An antibody Fv against a bacterial DUF3606 domain-containing protein

The surface covered by this Fv was almost entirely helical. It belonged to a bacterial DUF3606 domain-containing protein and mixed acidic side chains with arginines and small hydrophobic patches. Nothing here was measured: all structures and outcomes were computed predictions.

Target sequence: MQDAELQEIFARLTAQFEDCATLSAEGQRFGISREEARELLREIREIGKVAELSLSRVEQYLHS

Starting Fv: VH: EVQLVESGGGLVQPGGSLRLSCAASGFNIGKYYMNWVRQAPGKGLEWVGQIRKEGQGNTTHYAESVKGRFTISRDDSKNSLYLQMNSLKTEDTAVYYCARQLGDTPPGFKYWGQGTTVTVSS VL: DIVMTQTPLSLSVTPGQPASISCKSSQSLMDSIGFNYLNWVLQKPGQSPQRLIYEASNRASGVPDRFSGSGSGTDFTLKISRVEAEDVGVYYCMQTKPGQTFGQGTKLEIK

Numbering ran sequentially along each chain, not by an antibody scheme. Below, binder residues carry a VH or VL label, and unlabelled residues are the target's. Each candidate was made from, and compared with, the best design so far, called the working design.

The first candidate paired VH K31Y with VL G34E, where the lysine had rested against Thr22 and the glycine had grazed Arg57. With these mutations, the predicted association seemed to deteriorate, and the starting design stayed. No reliable pose emerged, so contacts could not explain the loss.

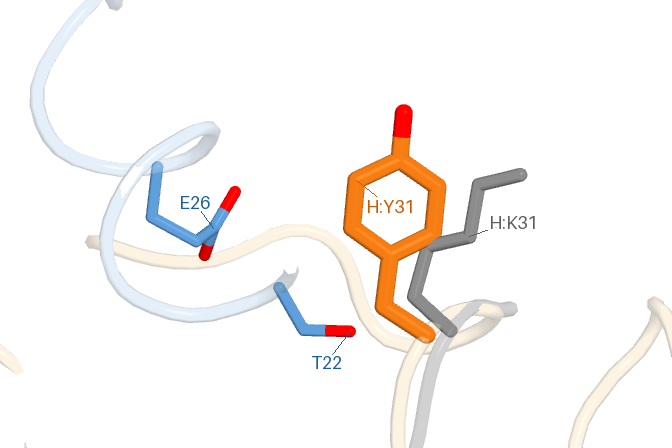
VH K31Y near Thr22 and Glu26, with the old side chain gray, the new one orange and target residues blue. The close-ups each come from a single predicted structure, whose polar contacts are dashed; the text follows the consensus of the predictions, so the two can differ.

Next came VH N28T, VH K110R and VL I33T. The asparagine had made a backbone hydrogen bond to Glu26, the lysine had paired with Glu39 and touched Glu43, and the isoleucine had contacted Ile9, Arg12 and Arg57. The set boosted predicted binding and became the working design. VH Thr28 kept the backbone bond, VH Arg110 formed salt bridges with Glu39, Glu43 and Glu46, and VL Thr33 hydrogen-bonded to Arg12. Arginine's broad charged group plausibly suited the acidic cluster, though no mutation was tested alone.

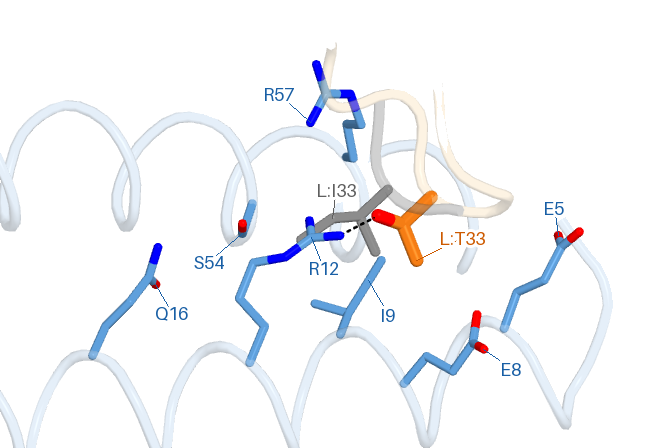
VL I33T among Glu8, Ile9, Arg12 and Arg57.

VH P107R and VL S32N replaced a proline lying against Glu46 and a serine that touched Glu5 and hydrogen-bonded to Glu8. The target was predicted to find this a far looser partner, and it was dropped. VH Arg107 paired with Glu46, but VL Asn32 lost the Glu8 bond and VH Tyr32 lost its bond to Glu26, suggesting a wider disturbance.

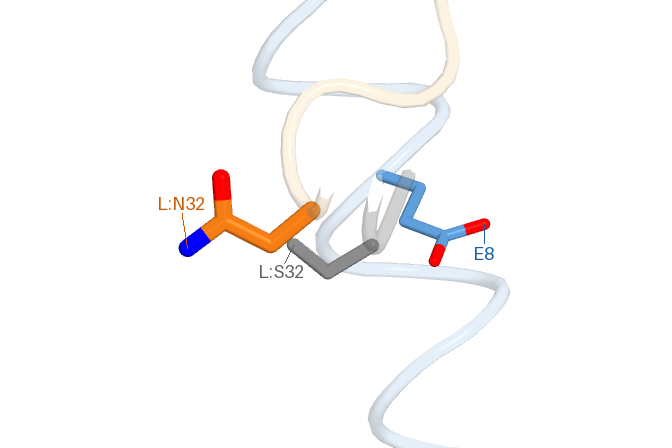
VL S32N near Glu8, with the old binder laid onto the new pose.

VL T33N, F35A and N58E altered the threonine bonded to Arg12, a phenylalanine against Arg12 and Val50, and an asparagine against Lys49. Predicted recognition was about equal to that of the working design, which was retained. VL Ala35 made no lasting contact, while VL Asn33 hydrogen-bonded to Ser54 and VL Glu58 paired with Lys49. These polar gains may have offset the missing ring.

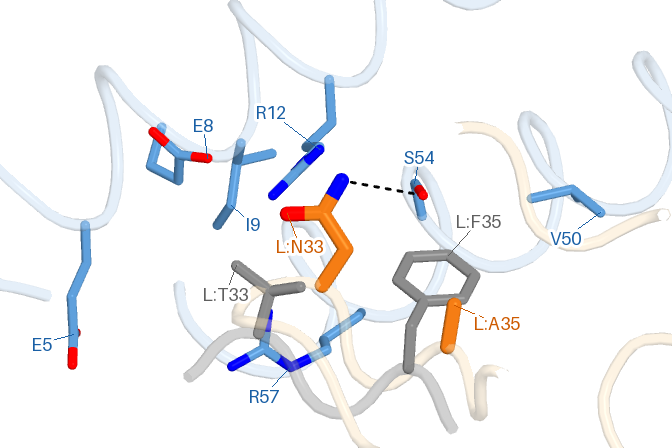
VL T33N and F35A with Ile9, Arg12, Val50 and Ser54.

VH Y32R came with VL D31Q and Y37R. VH Tyr32 had touched Thr22 and Leu23 and bonded to Glu26, while VL Asp31 had paired with Arg12 and VL Tyr37 had brushed it. The modelled association seemed to deteriorate, and the set was discarded. VH Arg32 bridged to Glu26 and Glu43, but VH Arg110 lost its Glu43 bridge, and neither new VL residue held Arg12. The arginines of VH perhaps competed for the same carboxylate.

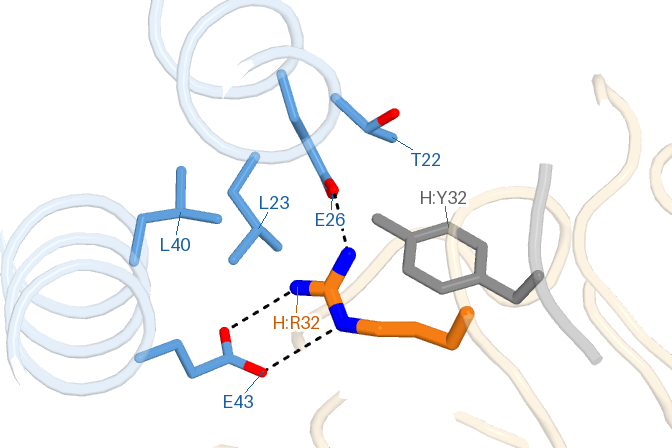
VH Y32R with Thr22, Leu23, Glu26 and Glu43.

VH G103I changed a glycine that had only skimmed Asp19. It boosted predicted binding and was carried forward. VH Ile103 lay against Ala15, Glu18 and Asp19, with a backbone hydrogen bond to Asp19. Meanwhile VH Asp104 gained a salt bridge with Arg12, and VH Lys53 switched from Asp19 to Glu18. The branched side chain probably covered exposed helix surface and steadied the loop, since even acidic residues offer carbon atoms for packing.

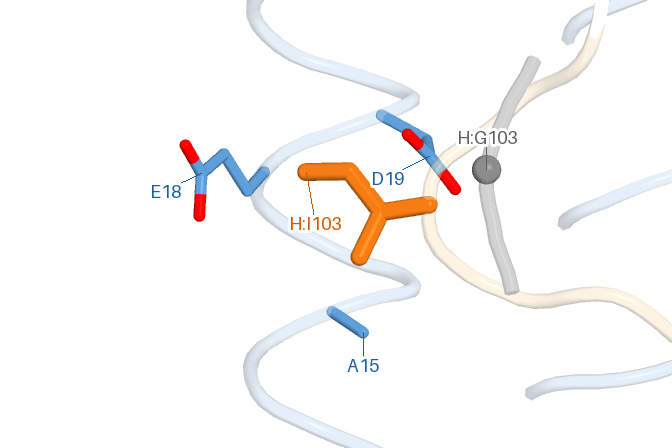
VH G103I beside Ala15, Glu18 and Asp19.

VH G26Q, VH F27K and VL N58Y changed residues in marginal contact, the first two with Glu26 and the last with Lys49. The target was expected to find this a much looser partner, so it was set aside. VL Tyr58 leaned on Lys49, but the new VH residues engaged little, and backbone bonds from VH Glu1 to Glu36 and VH Thr28 to Glu26 vanished. The glycine and phenylalanine may have been shaping their loop.

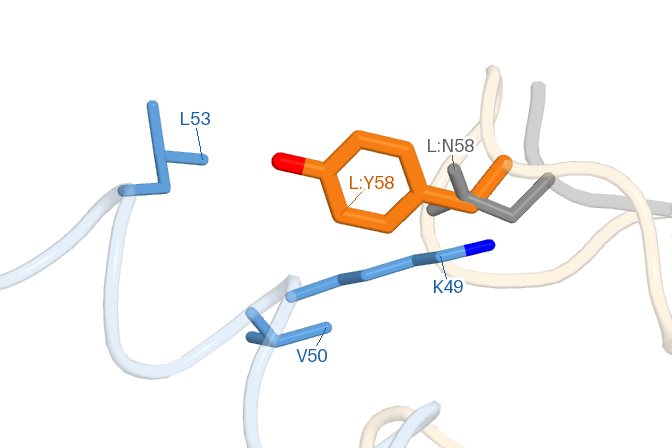
VL N58Y with Lys49, Val50 and Leu53.

VH R100Y and VL D31Q replaced the salt-bridge partners of Glu43 and Arg12, respectively. Computed recognition was far poorer than in the working design, which stood. VH Tyr100 found no stable contact, and VL Gln31 only brushed Glu8 and Arg12. Lost charge pairing was the likely cause.

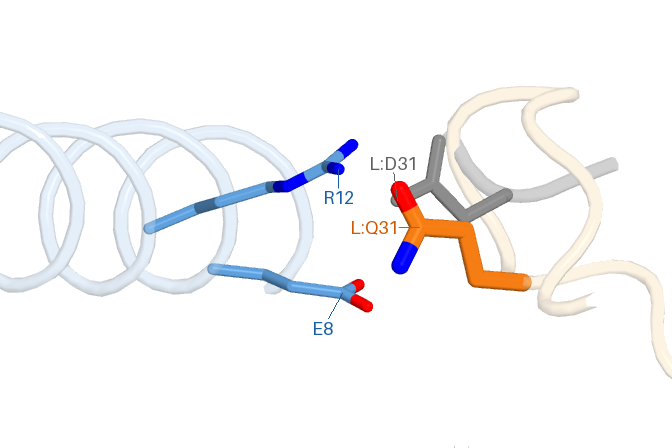
VL D31Q near Glu8 and Arg12.

VH R100I, VL Y54V and VL N58Y changed the same arginine, a framework tyrosine against Glu46, and the asparagine near Lys49. The predicted association seemed to deteriorate sharply, and none was kept. Neither VH Ile100 nor VL Val54 held the target, and VL Tyr58 hardly reached it. The shorter side chains presumably could not span the gap to Glu43 and Glu46.

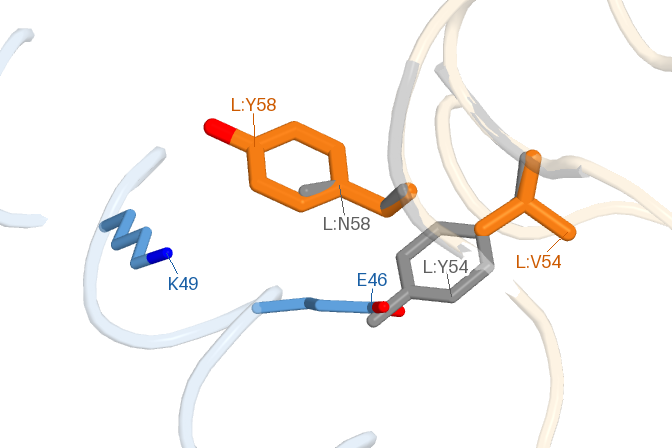
VL N58Y and Y54V near Glu46 and Lys49, with the old binder laid onto the new pose.

VL T33Y replaced a threonine that now rested against Ile9. It greatly reduced predicted binding and was rejected. VL Tyr33 reached Met1, Glu5 and Ile9, yet VH contacts with Thr22, Leu23 and Glu26 disappeared. The bulky ring may have tilted the whole Fv, buying local contact at a distant cost.

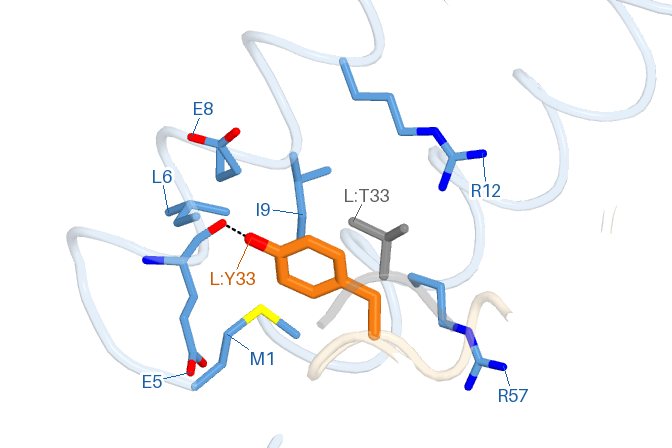
VL T33Y with Met1, Glu5, Ile9 and Arg57.

VH I103M exchanged the isoleucine covering Ala15, Glu18 and Asp19. The target was predicted to find this a far looser partner, so isoleucine stayed. VH Met103 merely grazed Asp19, and VH Lys53 lost its bridge to Glu18. Hydrophobicity alone was apparently insufficient, and a compact, branched shape probably mattered.

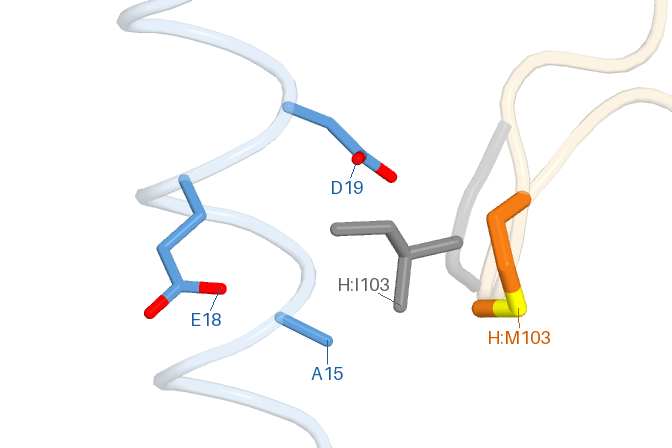
VH I103M beside Ala15, Glu18 and Asp19.

VH K53Y and R100H replaced the residues paired with Glu18 and Glu43. Predicted recognition was much poorer than in the working design, and both were dropped. The complex could not be modelled with confidence, so blaming lost positive charge remained a guess.

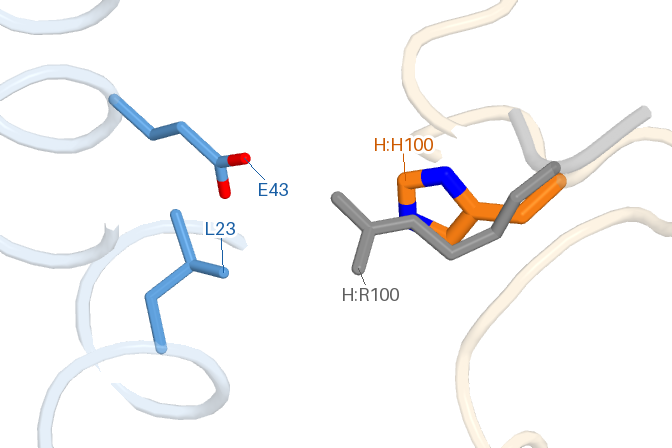
VH R100H near Leu23 and Glu43.

VH Q56H and VL N58F changed a glutamine without lasting contact and the asparagine skimming Lys49. The predicted association seemed to improve, giving a new working design. VH His56 hydrogen-bonded to Glu18, and VL Phe58 lay across Lys49, Val50 and Leu53, a patch plausibly suited to a nonpolar ring. Either could have contributed. Tyrosine at VL 58 had appeared only alongside other mutations, so the two rings could not be fairly compared.

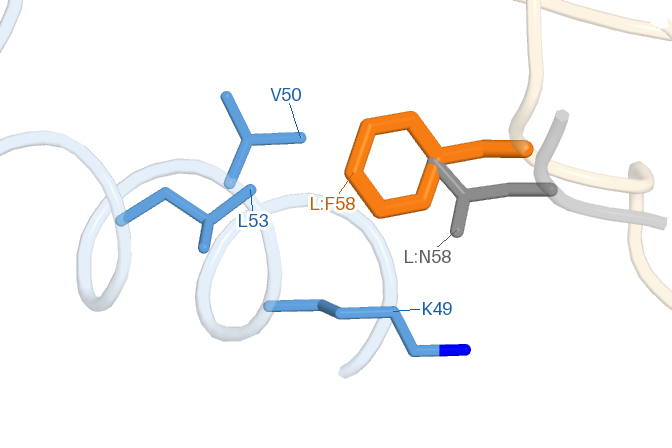
VL N58F with Lys49, Val50 and Leu53.

VH K53N, VH P107L and VL Y37F altered the lysine paired with Glu18, a proline now grazing Arg12, and a tyrosine without steady contact. Together they boosted modelled binding and were adopted. VH Leu107 settled against Ile47 and Val50, while VL Phe37 only brushed Arg12. Glu18 lost its salt bridge with VH 53 and its bond to VH His56, so the new hydrophobic packing may have outweighed those polar losses.

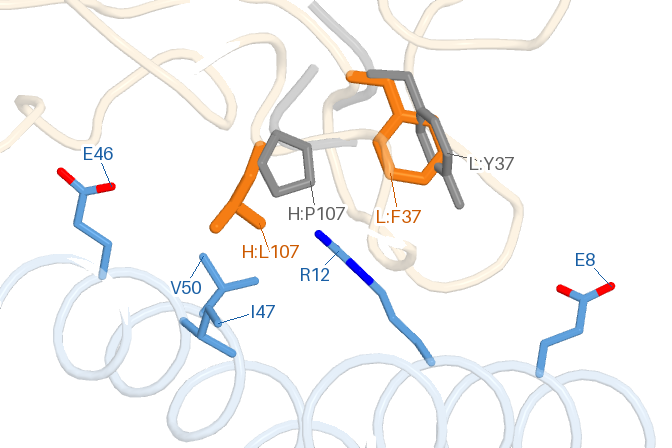
VH P107L and VL Y37F with Arg12, Ile47 and Val50.

VH R100I, VH I103V and VL S61T changed the partner of Glu43, the isoleucine against Ala15 and Glu18, and a serine bonded to Glu46. The target was expected to find this a much looser partner, and the working design stood. VL Thr61 preserved the Glu46 bonds, but VH Val103 no longer covered Glu18 and VH Ile100 made no lasting contact. Every candidate lacking VH Arg100 had fared far worse, which implicated its salt bridge without isolating it.

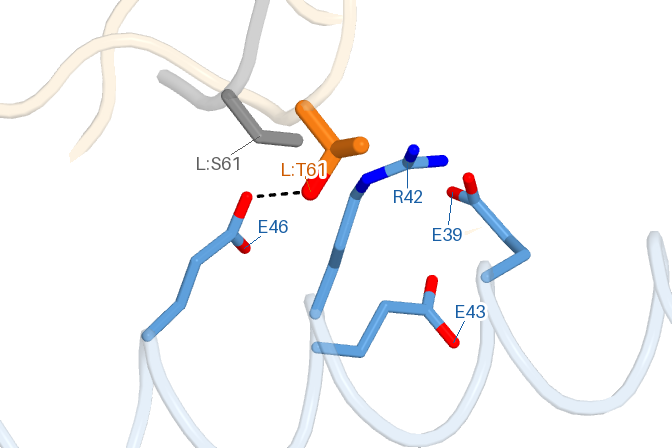
VL S61T with Glu39, Arg42 and Glu46.

VH K31D, L102Y and I103Q replaced the lysine against Thr22, a leucine against Asp19 and Ile47, and the isoleucine over Ala15 and Glu18. Predicted recognition was poorer than in the working design, so the set was not kept. VH Tyr102 hydrogen-bonded to Glu43 and VH Gln103 to Glu18, but VH Asp31 sat close to Glu26. Repulsion there, with lost packing at Leu23 and Val50, may have outweighed the new bonds.

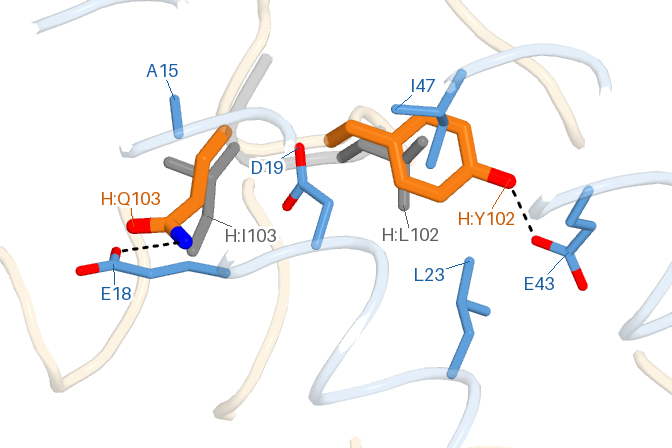
VH L102Y and I103Q with Glu18, Asp19, Glu43 and Ile47.

The best design overall carried VH N28T, K53N, Q56H, G103I, P107L and K110R, with VL I33T, Y37F and N58F. It was predicted to bind far better than the starting Fv, and its interface was modelled with confidence.

Final Fv: VH: EVQLVESGGGLVQPGGSLRLSCAASGFTIGKYYMNWVRQAPGKGLEWVGQIRNEGHGNTTHYAESVKGRFTISRDDSKNSLYLQMNSLKTEDTAVYYCARQLIDTPLGFRYWGQGTTVTVSS VL: DIVMTQTPLSLSVTPGQPASISCKSSQSLMDSTGFNFLNWVLQKPGQSPQRLIYEASFRASGVPDRFSGSGSGTDFTLKISRVEAEDVGVYYCMQTKPGQTFGQGTKLEIK

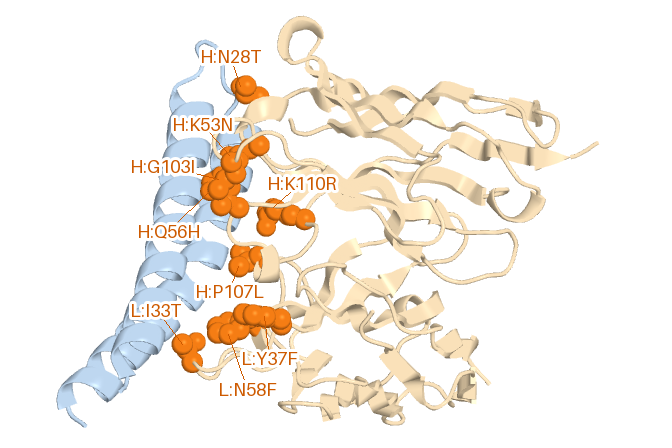
The final complex, with the target pale blue, the binder pale orange and side chains that differ from the start as orange spheres.

The predictions favored positive charge facing Glu39, Glu43 and Glu46, supplied by arginines at VH 100, VH 110 and VL 51. They favored branched hydrophobic residues in the VH CDR3 loop, most clearly isoleucine at VH 103 over Ala15 and Glu18, with leucines at VH 102 and VH 107 against Ile47. In the preferred design, VH Tyr32 held Thr22, Leu23 and Glu26, while aromatic rings at VL 35, 54 and 58 covered the helix from Glu46 to Arg57. Small polar residues at VL 32 and 33 fitted beside Glu8 and Ile9.

The clearest things to avoid were a bulky ring at VL 33 and methionine at VH 103, each tested alone. Less directly, the predictions argued against replacing VH Arg100, disturbing VH Gly26 and Phe27, or placing an acid near Glu26. A new local contact tended not to help when the hold on Thr22, Leu23 and Glu26 loosened with it.